Nanobody substitutions against aspartate 1-decarboxylase

The target is aspartate 1-decarboxylase from Fibrobacterota, possibly a single domain of it: MTRRFLSAKLRDIVVTGAFIDYEGSITLDENYLEQTGILPFEEVHVLNVDTGTRFVTYAIKGKRGSGAVELNGPAAHLGKPGDRIMVLTYAYLTAEDIPHHKPRIVSILPK

The starting nanobody, numbered sequentially along its chain: QVQLQESGGGLVQAGGSLRLSCTASGRTFILALMGWFRQAPGKDREFVAAIYLYTGSTDNAGSVKGRFTISRDNAKNTVYLQMNSLKPEDTAVYYCAAARRAGDYDEDDYDYWGQGTQVTVSS

Predicted structure:
């Protein structure tokens, strides 16, 4: 039996752009992916603090050091530059894994 | 929706310095990236330097690394290109560019362009 647990949470980030004419995804600065362990093409849940919406997409690599948080394709309808968002991943864990599981929670503070 | 205005170009002796400025106006809050390109006579426009506006991170073309520094004034929507140890090969029209998307060194990633300012380095 597996149970679903929070795996990673990227918080305190602000949308930098929304681009309807790109392939549907969320672009995240490669540093943010590395800090959270989120992989390119991994399924992510996006929570928009300012609108109260939640949607599912996949992550793609943004330029390292750019600060990119970009909503692409259909996701571009669900937020705009300046919106505060969180990005979450979940993992299925076996009973053996659960006692050792530590979600990776990363806060990106505005400069 | 964004206008870019360059200044600071001119004539300078080899080994000298110049500082270029680019001021953005209009809907500047949509910008993620500002940078400089240059075009020498008979050559393609090439990347010089860029700064990512959300993080302050910078990048330079290899040919100008160690000699040119891009920076910004956070309060003024202005980026600067400090050009030191200038060589005749640096003679070109320098263009300010800006992008809504945090892209790369490709000029096609930039949405807004200035009119250009001439830099001439004499021997």
């Amino acid at each position: 039996m597996t149970r679903r647990f929070l795996s990673a949470k990227l918080r305190d980030i602000v949308v930098t752009g929304a681009f309807i004419d790109y392939e549907g995804s969320i672009t995240l600065d490669e540093n943010y992916l590395e800090q959270t362990g989120i992989l390119p093409f991994e399924e992510v849940h996006v929570l928009n603090v300012d609108t109260g919406t939640r949607f599912v997409t996949y992550a793609i690599k943004g330029k390292r050091g750019s600060g990119a948080v970009e909503l692409n394709g259909p996701a571009a309808h669900l937020g705009k530059p300046g919106d505060r968002i969180m990005v979450l991943t979940y993992a299925y864990l076996t009973a053996e894994d659960i006692p050792h599981h530590k979600p990776r929670i990363v806060s990106i503070l505005p400069k | 929706q964004v206008q870019l205005q360059e200044s600071g170009g001119g004539l300078v002796q080899a080994g000298g310095s110049l500082r270029l400025s680019c001021t953005a106006s209009g809907r500047t809050f949509i910008l993620a990236l500002m940078g400089w390109f240059r075009q020498a006579p008979g050559k393609d426009r090439e990347f010089v330097a860029a700064i990512y506006l959300y993080t302050g991170s910078t990048d330079n073309a290899g040919s100008v690394k160690g000699r040119f520094t891009i920076s910004r004034d956070n309060a003024k929507n202005t980026v600067y290109l400090q050009m030191n140890s200038l060589k005749p090969e640096d003679t070109a029209v320098y263009y300010c560019a800006a992008a809504r998307r945090a892209g790369d060194y490709d000029e096609d990633d930039y949405d807004y362009w200035g009119q250009g300012t001439q830099v001439t380095v004499s021997s």

All structures and statements about binding here come from computer prediction, not from measurement.

1. The starting nanobody is the first parent, and this mutant carries Tyr52Leu and Arg101His. In CDR2, Tyr52 rests against target Lys63 and Ser66. In CDR3, Arg101 lies against target Phe19 and Tyr22, forms a salt bridge with Glu70 and hydrogen-bonds to Asn72. Predicted affinity decreases sharply, and no reliable binding mode emerges. Histidine is short and mostly uncharged, so it probably cannot replace the salt bridge, though the lost tyrosine may also matter.

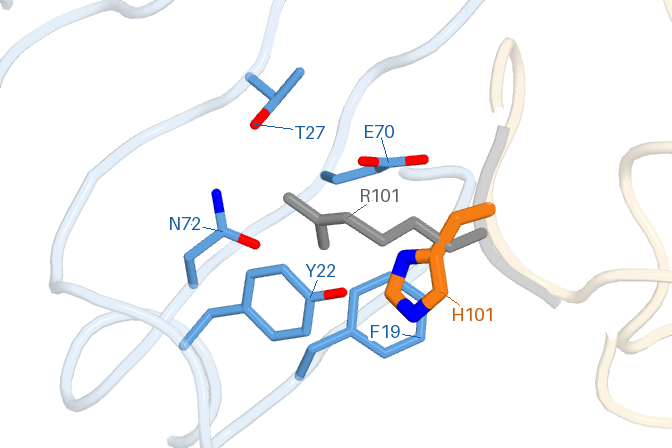
Arg101His overlaid on the parent pose, old side chain gray and new orange, with target Phe19, Tyr22, Glu70 and Asn72 in blue. Here and below, any dashes link polar atoms that lie close in one sampled model; only those that persist from model to model count as bonds in the text.

2. Ala102Ser and Gly103Ser alter neighbors in CDR3. The Ala102 backbone hydrogen-bonds to target Glu70, while Gly103 only grazes target Lys63. The calculation strongly disfavors the pair and cannot place the nanobody with confidence. Even small additions may crowd this loop, or its shape may need glycine's flexibility.

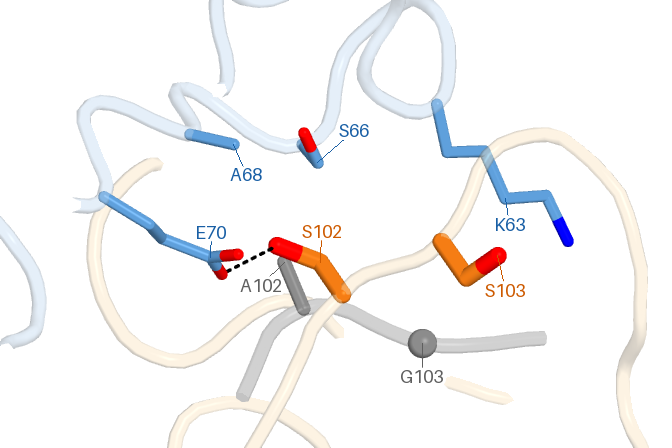
Ala102Ser and Gly103Ser near target Lys63, Ser66, Ala68 and Glu70.

3. Tyr52Thr removes the ring beside target Lys63 and Ser66, and Tyr105Lys replaces a CDR3 residue that brushes the same lysine. Computed binding goes far down, leaving the docking uncertain. Threonine may be too short to cover the target loop, and the new lysine may repel target Lys63.

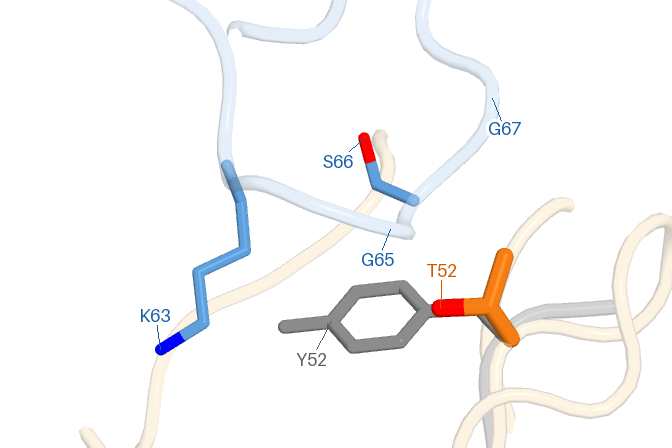
Tyr52Thr overlaid on the parent pose beside target Lys63, Gly65, Ser66 and Gly67.

4. Arg100Ile changes the CDR3 side chain lying on target Phe19, and Gly103His enlarges a residue at the edge of target Lys63. This mutant is predicted to bind much more weakly, with no dependable pose. Isoleucine may fit the ring less well than a long arginine. Alternatively, position 103 may not accept a side chain, which would also fit mutant 2.

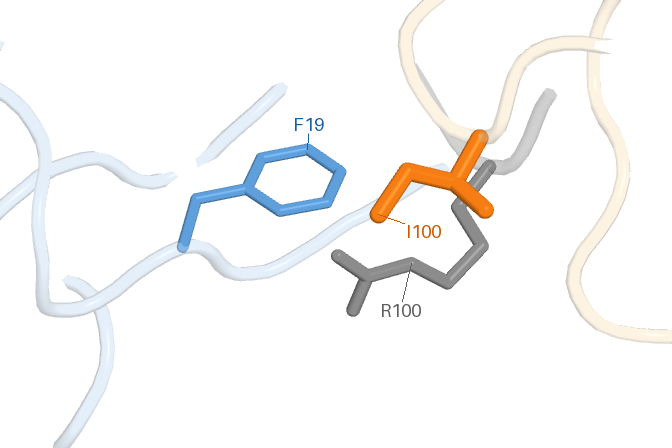
Arg100Ile beside target Phe19.

5. Ser57Asn changes a CDR2 residue that hydrogen-bonds to the backbone of target Gly65, and Tyr105Phe removes the hydroxyl from a ring that brushes target Lys63. Predicted affinity increases, and this mutant becomes the parent. Asn57 keeps the hydrogen bond, while Phe105 has no lasting target contact. The longer amide may reach the backbone more comfortably, but either substitution could account for the gain.

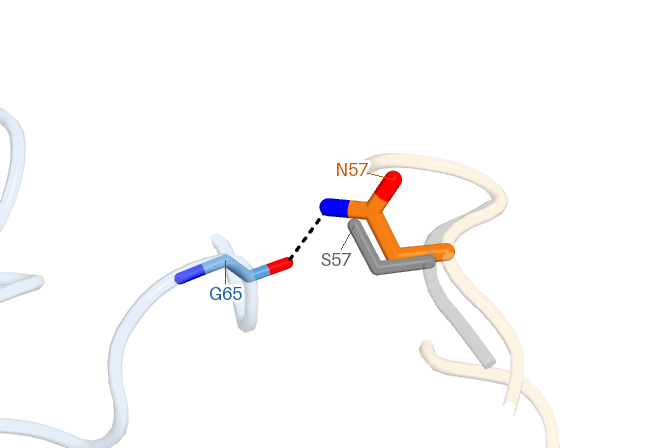
Ser57Asn beside target Gly65.

6. Met34Val in CDR1 and Gly56Arg in CDR2 replace residues with no persistent target contact. The pair is predicted to be advantageous, and both substitutions pass into the new parent. Neither new side chain engages the target steadily, so contacts do not explain the result. An indirect effect on loop shape is possible.

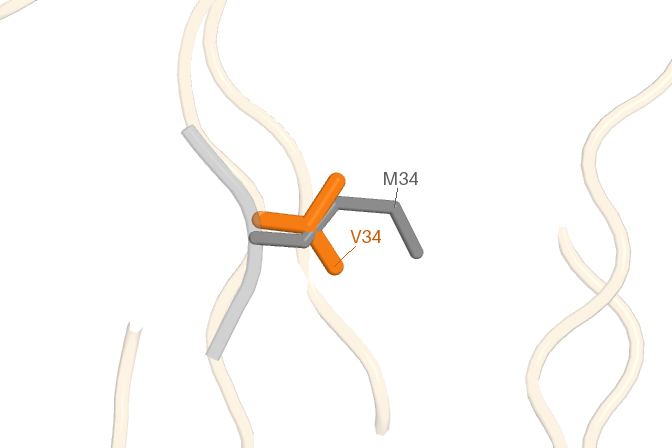
Met34Val, with no target residue close enough to be drawn.

7. Phe29Trp enlarges a CDR1 ring that just reaches target Pro81, and Tyr52Asp puts an acid in place of the ring on target Lys63 and Ser66. The calculation heavily disfavors this mutant and finds no convincing complex. Aspartate could in principle pair with the lysine, but it offers little packing surface and is costly to bury. The bulkier tryptophan may contribute too.

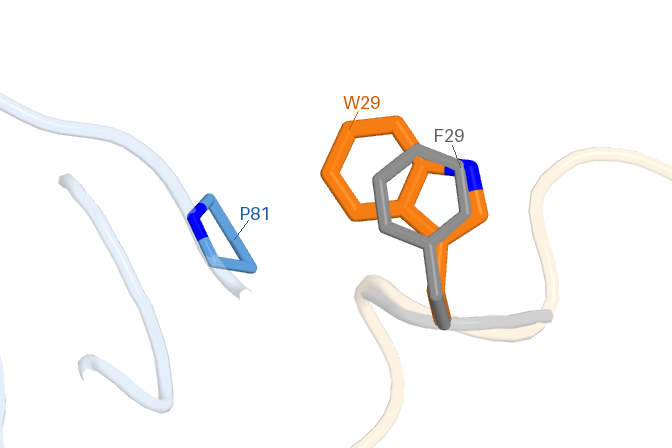
Phe29Trp overlaid on the parent pose near target Pro81.

8. Phe29Tyr adds a hydroxyl near target Pro81, while Tyr52Pro replaces the side chain resting on target Lys63 and Ser66. The combination is predicted to be very damaging, and its orientation on the target is unresolved. Proline is the likelier cause, since it removes the aromatic surface and constrains the CDR2 backbone.

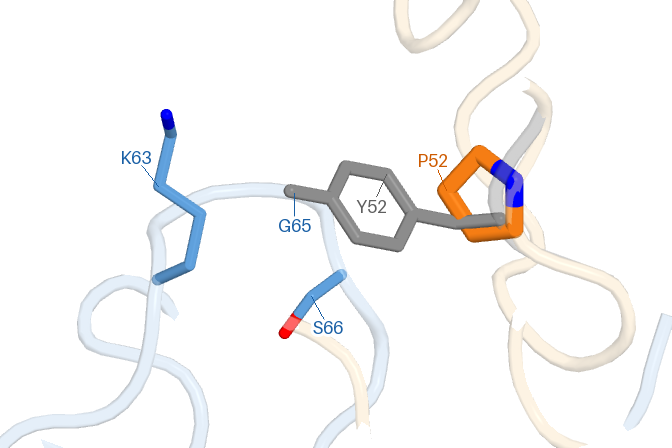
Tyr52Pro overlaid on the parent pose beside target Lys63, Gly65 and Ser66.

9. Tyr54His shrinks a CDR2 ring that contacts target Thr16. Arg101Trp replaces the residue that meets target Phe19, Tyr22 and Glu70. Computed binding drops steeply, and no trustworthy pose remains. Tryptophan might suit the aromatic neighbors, but it is broad and cannot balance the glutamate's charge. The share due to His54 is unknown.

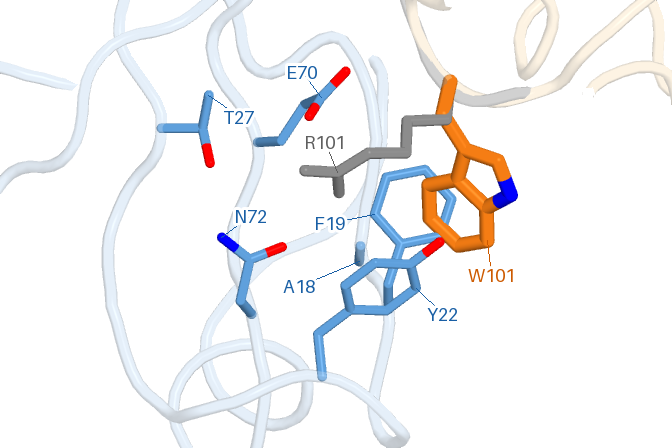
Arg101Trp overlaid on the parent pose among target Phe19, Tyr22, Glu70 and Asn72.

10. Tyr54Asp exchanges the ring on target Thr16 for an acid, and Arg101His again removes the arginine paired with target Glu70. Much weaker binding is predicted, without a well-defined complex. The outcome matches mutant 1 despite a different accompanying substitution, which casts suspicion on His101, although Asp54 also gives up packing surface.

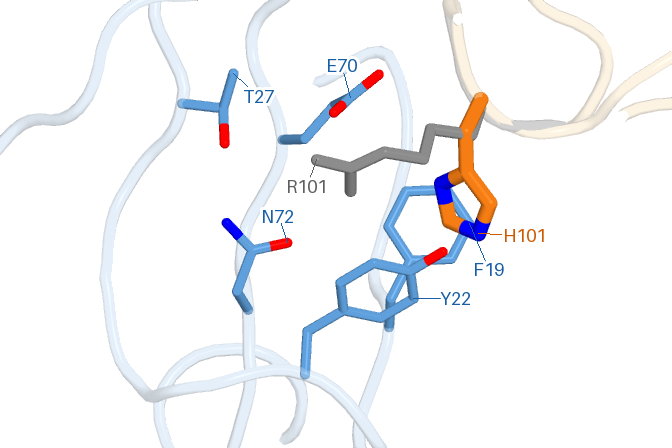
Arg101His overlaid on the parent pose near target Phe19, Tyr22, Thr27 and Glu70.

11. Arg101Lys keeps a positive charge beside target Phe19, Tyr22 and Glu70. Ala102Ser adds a hydroxyl to a residue that, in this parent, touches target Ala68 as well as bonding to Glu70 through its backbone. Predicted affinity decreases greatly. Lys101 retains the salt bridge and both aromatic contacts but no longer packs against Glu70. Ser102 keeps the backbone bond but loses Ala68. Preserving charge is not enough in this pair, perhaps because the close fit needs arginine's flat guanidinium group, alanine's nonpolar methyl, or both.

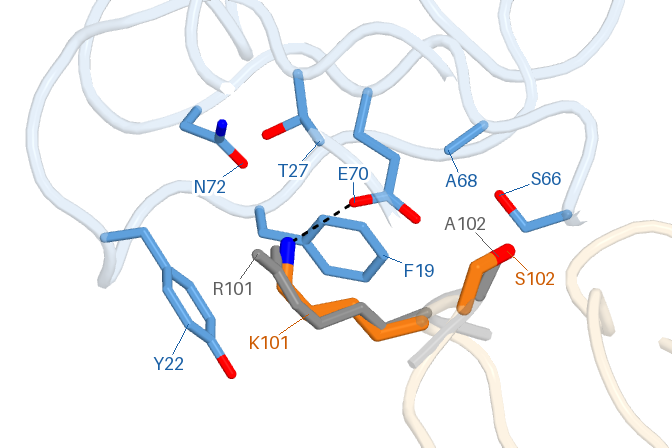
Arg101Lys and Ala102Ser among target Phe19, Tyr22, Ala68 and Glu70.

12. Asn57Tyr replaces the amide that hydrogen-bonds to and now also rests on target Gly65. Arg101Ser shortens the side chain spanning target Phe19, Tyr22 and Glu70. The mutant is strongly disfavored by the calculation and cannot be docked reliably. Serine has neither arginine's reach nor its charge, and tyrosine may be too large beside the target backbone.

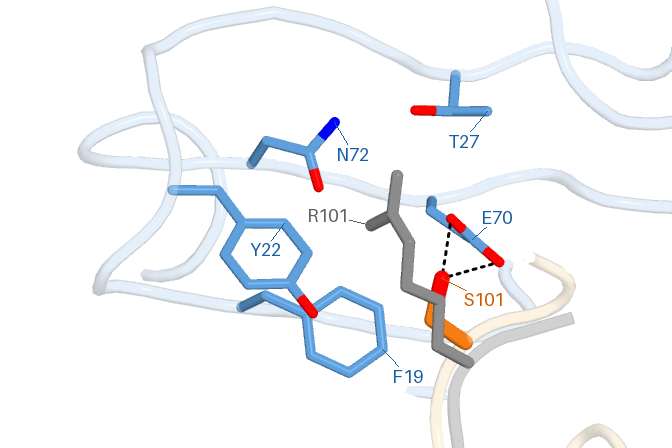
Arg101Ser near target Phe19, Tyr22, Glu70 and Asn72.

13. Ala102Tyr puts a large ring where a methyl meets target Ala68, and Asp104Pro replaces the CDR3 acid that forms a salt bridge with target Lys63. Computed binding goes down substantially, with no credible pose. Tyrosine probably crowds the backbone bond to target Glu70, while proline removes the charge and may distort the loop.

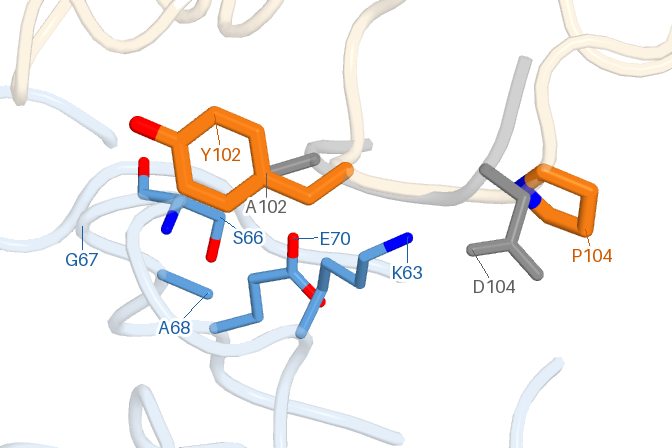
Ala102Tyr and Asp104Pro overlaid on the parent pose near target Lys63, Ala68 and Glu70.

14. Asn57Gly removes the side chain bonded to target Gly65, and Phe105Glu puts a charge at a position with no steady target contact. This mutant is predicted to bind far more weakly. Neither new residue holds a contact with the target. Losing the Gly65 hydrogen bond is a plausible cause, though Phe105 may also support CDR3 from within the nanobody.

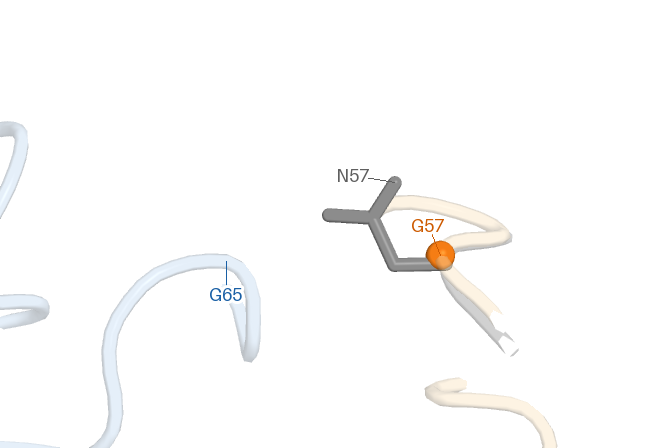
Asn57Gly beside target Gly65.

15. Phe29Gly deletes the ring that skims target Pro81, and Tyr52His places a smaller, more polar ring at the contact with target Lys63 and Ser66. Predicted affinity falls markedly, and the binding mode becomes uncertain. Like the earlier replacements at 52, histidine may cover too little of the target loop. Glycine could also loosen CDR1.

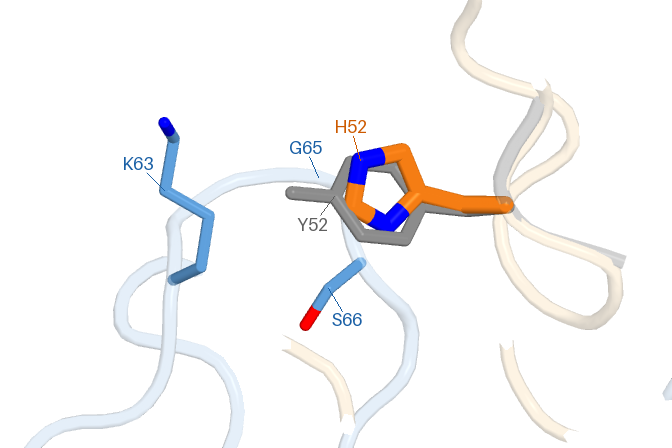
Tyr52His overlaid on the parent pose beside target Lys63, Gly65 and Ser66.

16. Leu33Gln changes a CDR1 residue with no regular target contact. Thr55Val swaps a hydroxyl for a methyl in a CDR2 residue that touches target Gly65 and hydrogen-bonds to its backbone. The mutant is predicted to bind more tightly, and both substitutions are kept. Gln33 makes no steady contact, while Val55 gives up the hydrogen bond and lies against target Ser66 and Gly67. Tyr52 trades target Lys63 for Gly65, Tyr54 gains target Val14, and the Ala102 backbone adds a hydrogen bond to target Ser66. A small reseating may outweigh the lost bond, but valine's contribution cannot be separated from glutamine's.

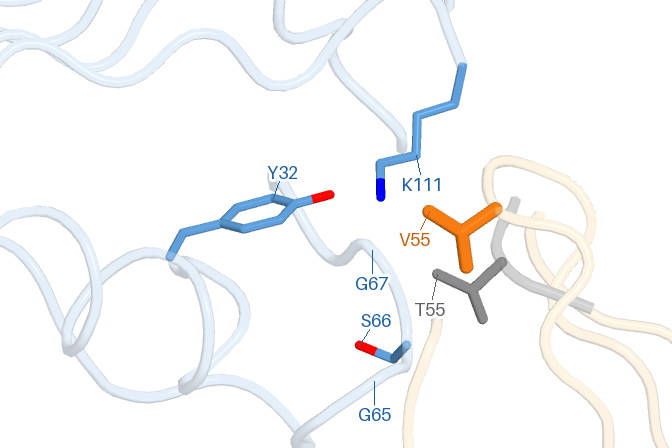
Thr55Val near target Gly65, Ser66 and Gly67.

Mutant 16 is the best design overall. It carries Leu33Gln, Met34Val, Thr55Val, Gly56Arg, Ser57Asn and Tyr105Phe, has a confidently modelled interface, and is predicted to bind much more tightly than the starting nanobody.

Its sequence is: QVQLQESGGGLVQAGGSLRLSCTASGRTFILAQVGWFRQAPGKDREFVAAIYLYVRNTDNAGSVKGRFTISRDNAKNTVYLQMNSLKPEDTAVYYCAAARRAGDFDEDDYDYWGQGTQVTVSS

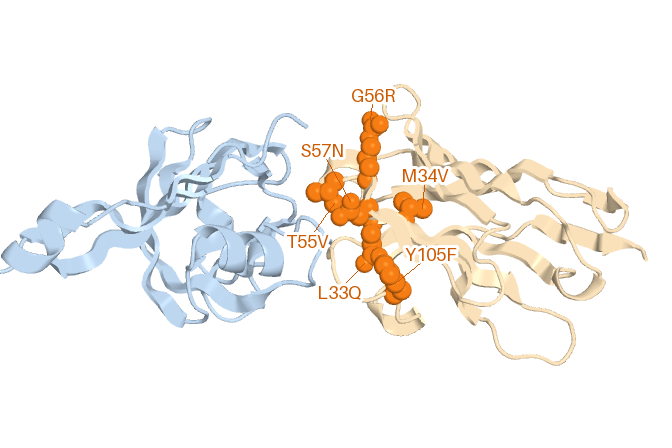
The final complex, with the target pale blue, the nanobody pale orange and side chains that differ from the start as orange spheres.

Against this target, the predictions favor a CDR3 that combines charge pairing with a close fit. Arg101 packs against target Phe19 and Tyr22 while pairing with Glu70, Arg100 also covers Phe19, and Asp104 pairs with target Lys63. Between them, small Ala102 and Gly103 appear to let the backbone approach target Ser66 and Glu70.

In CDR2, the favored design has tyrosine at 52 on target Gly65 and Ser66, and tyrosine at 54 on target Val14 and Thr16. A small nonpolar side chain at 55 meets target Ser66 and Gly67, and a compact hydrogen-bonding one at 57 holds the target Gly65 backbone.

The calculation argues against replacing Tyr52, Tyr54 or the stretch from Arg100 to Asp104, even with lysine at 101, and against glycine or tyrosine at 57. Every substitution came in a pair, so these preferences are inferences, best supported at 52 and 101, where many different replacements accompany large predicted losses.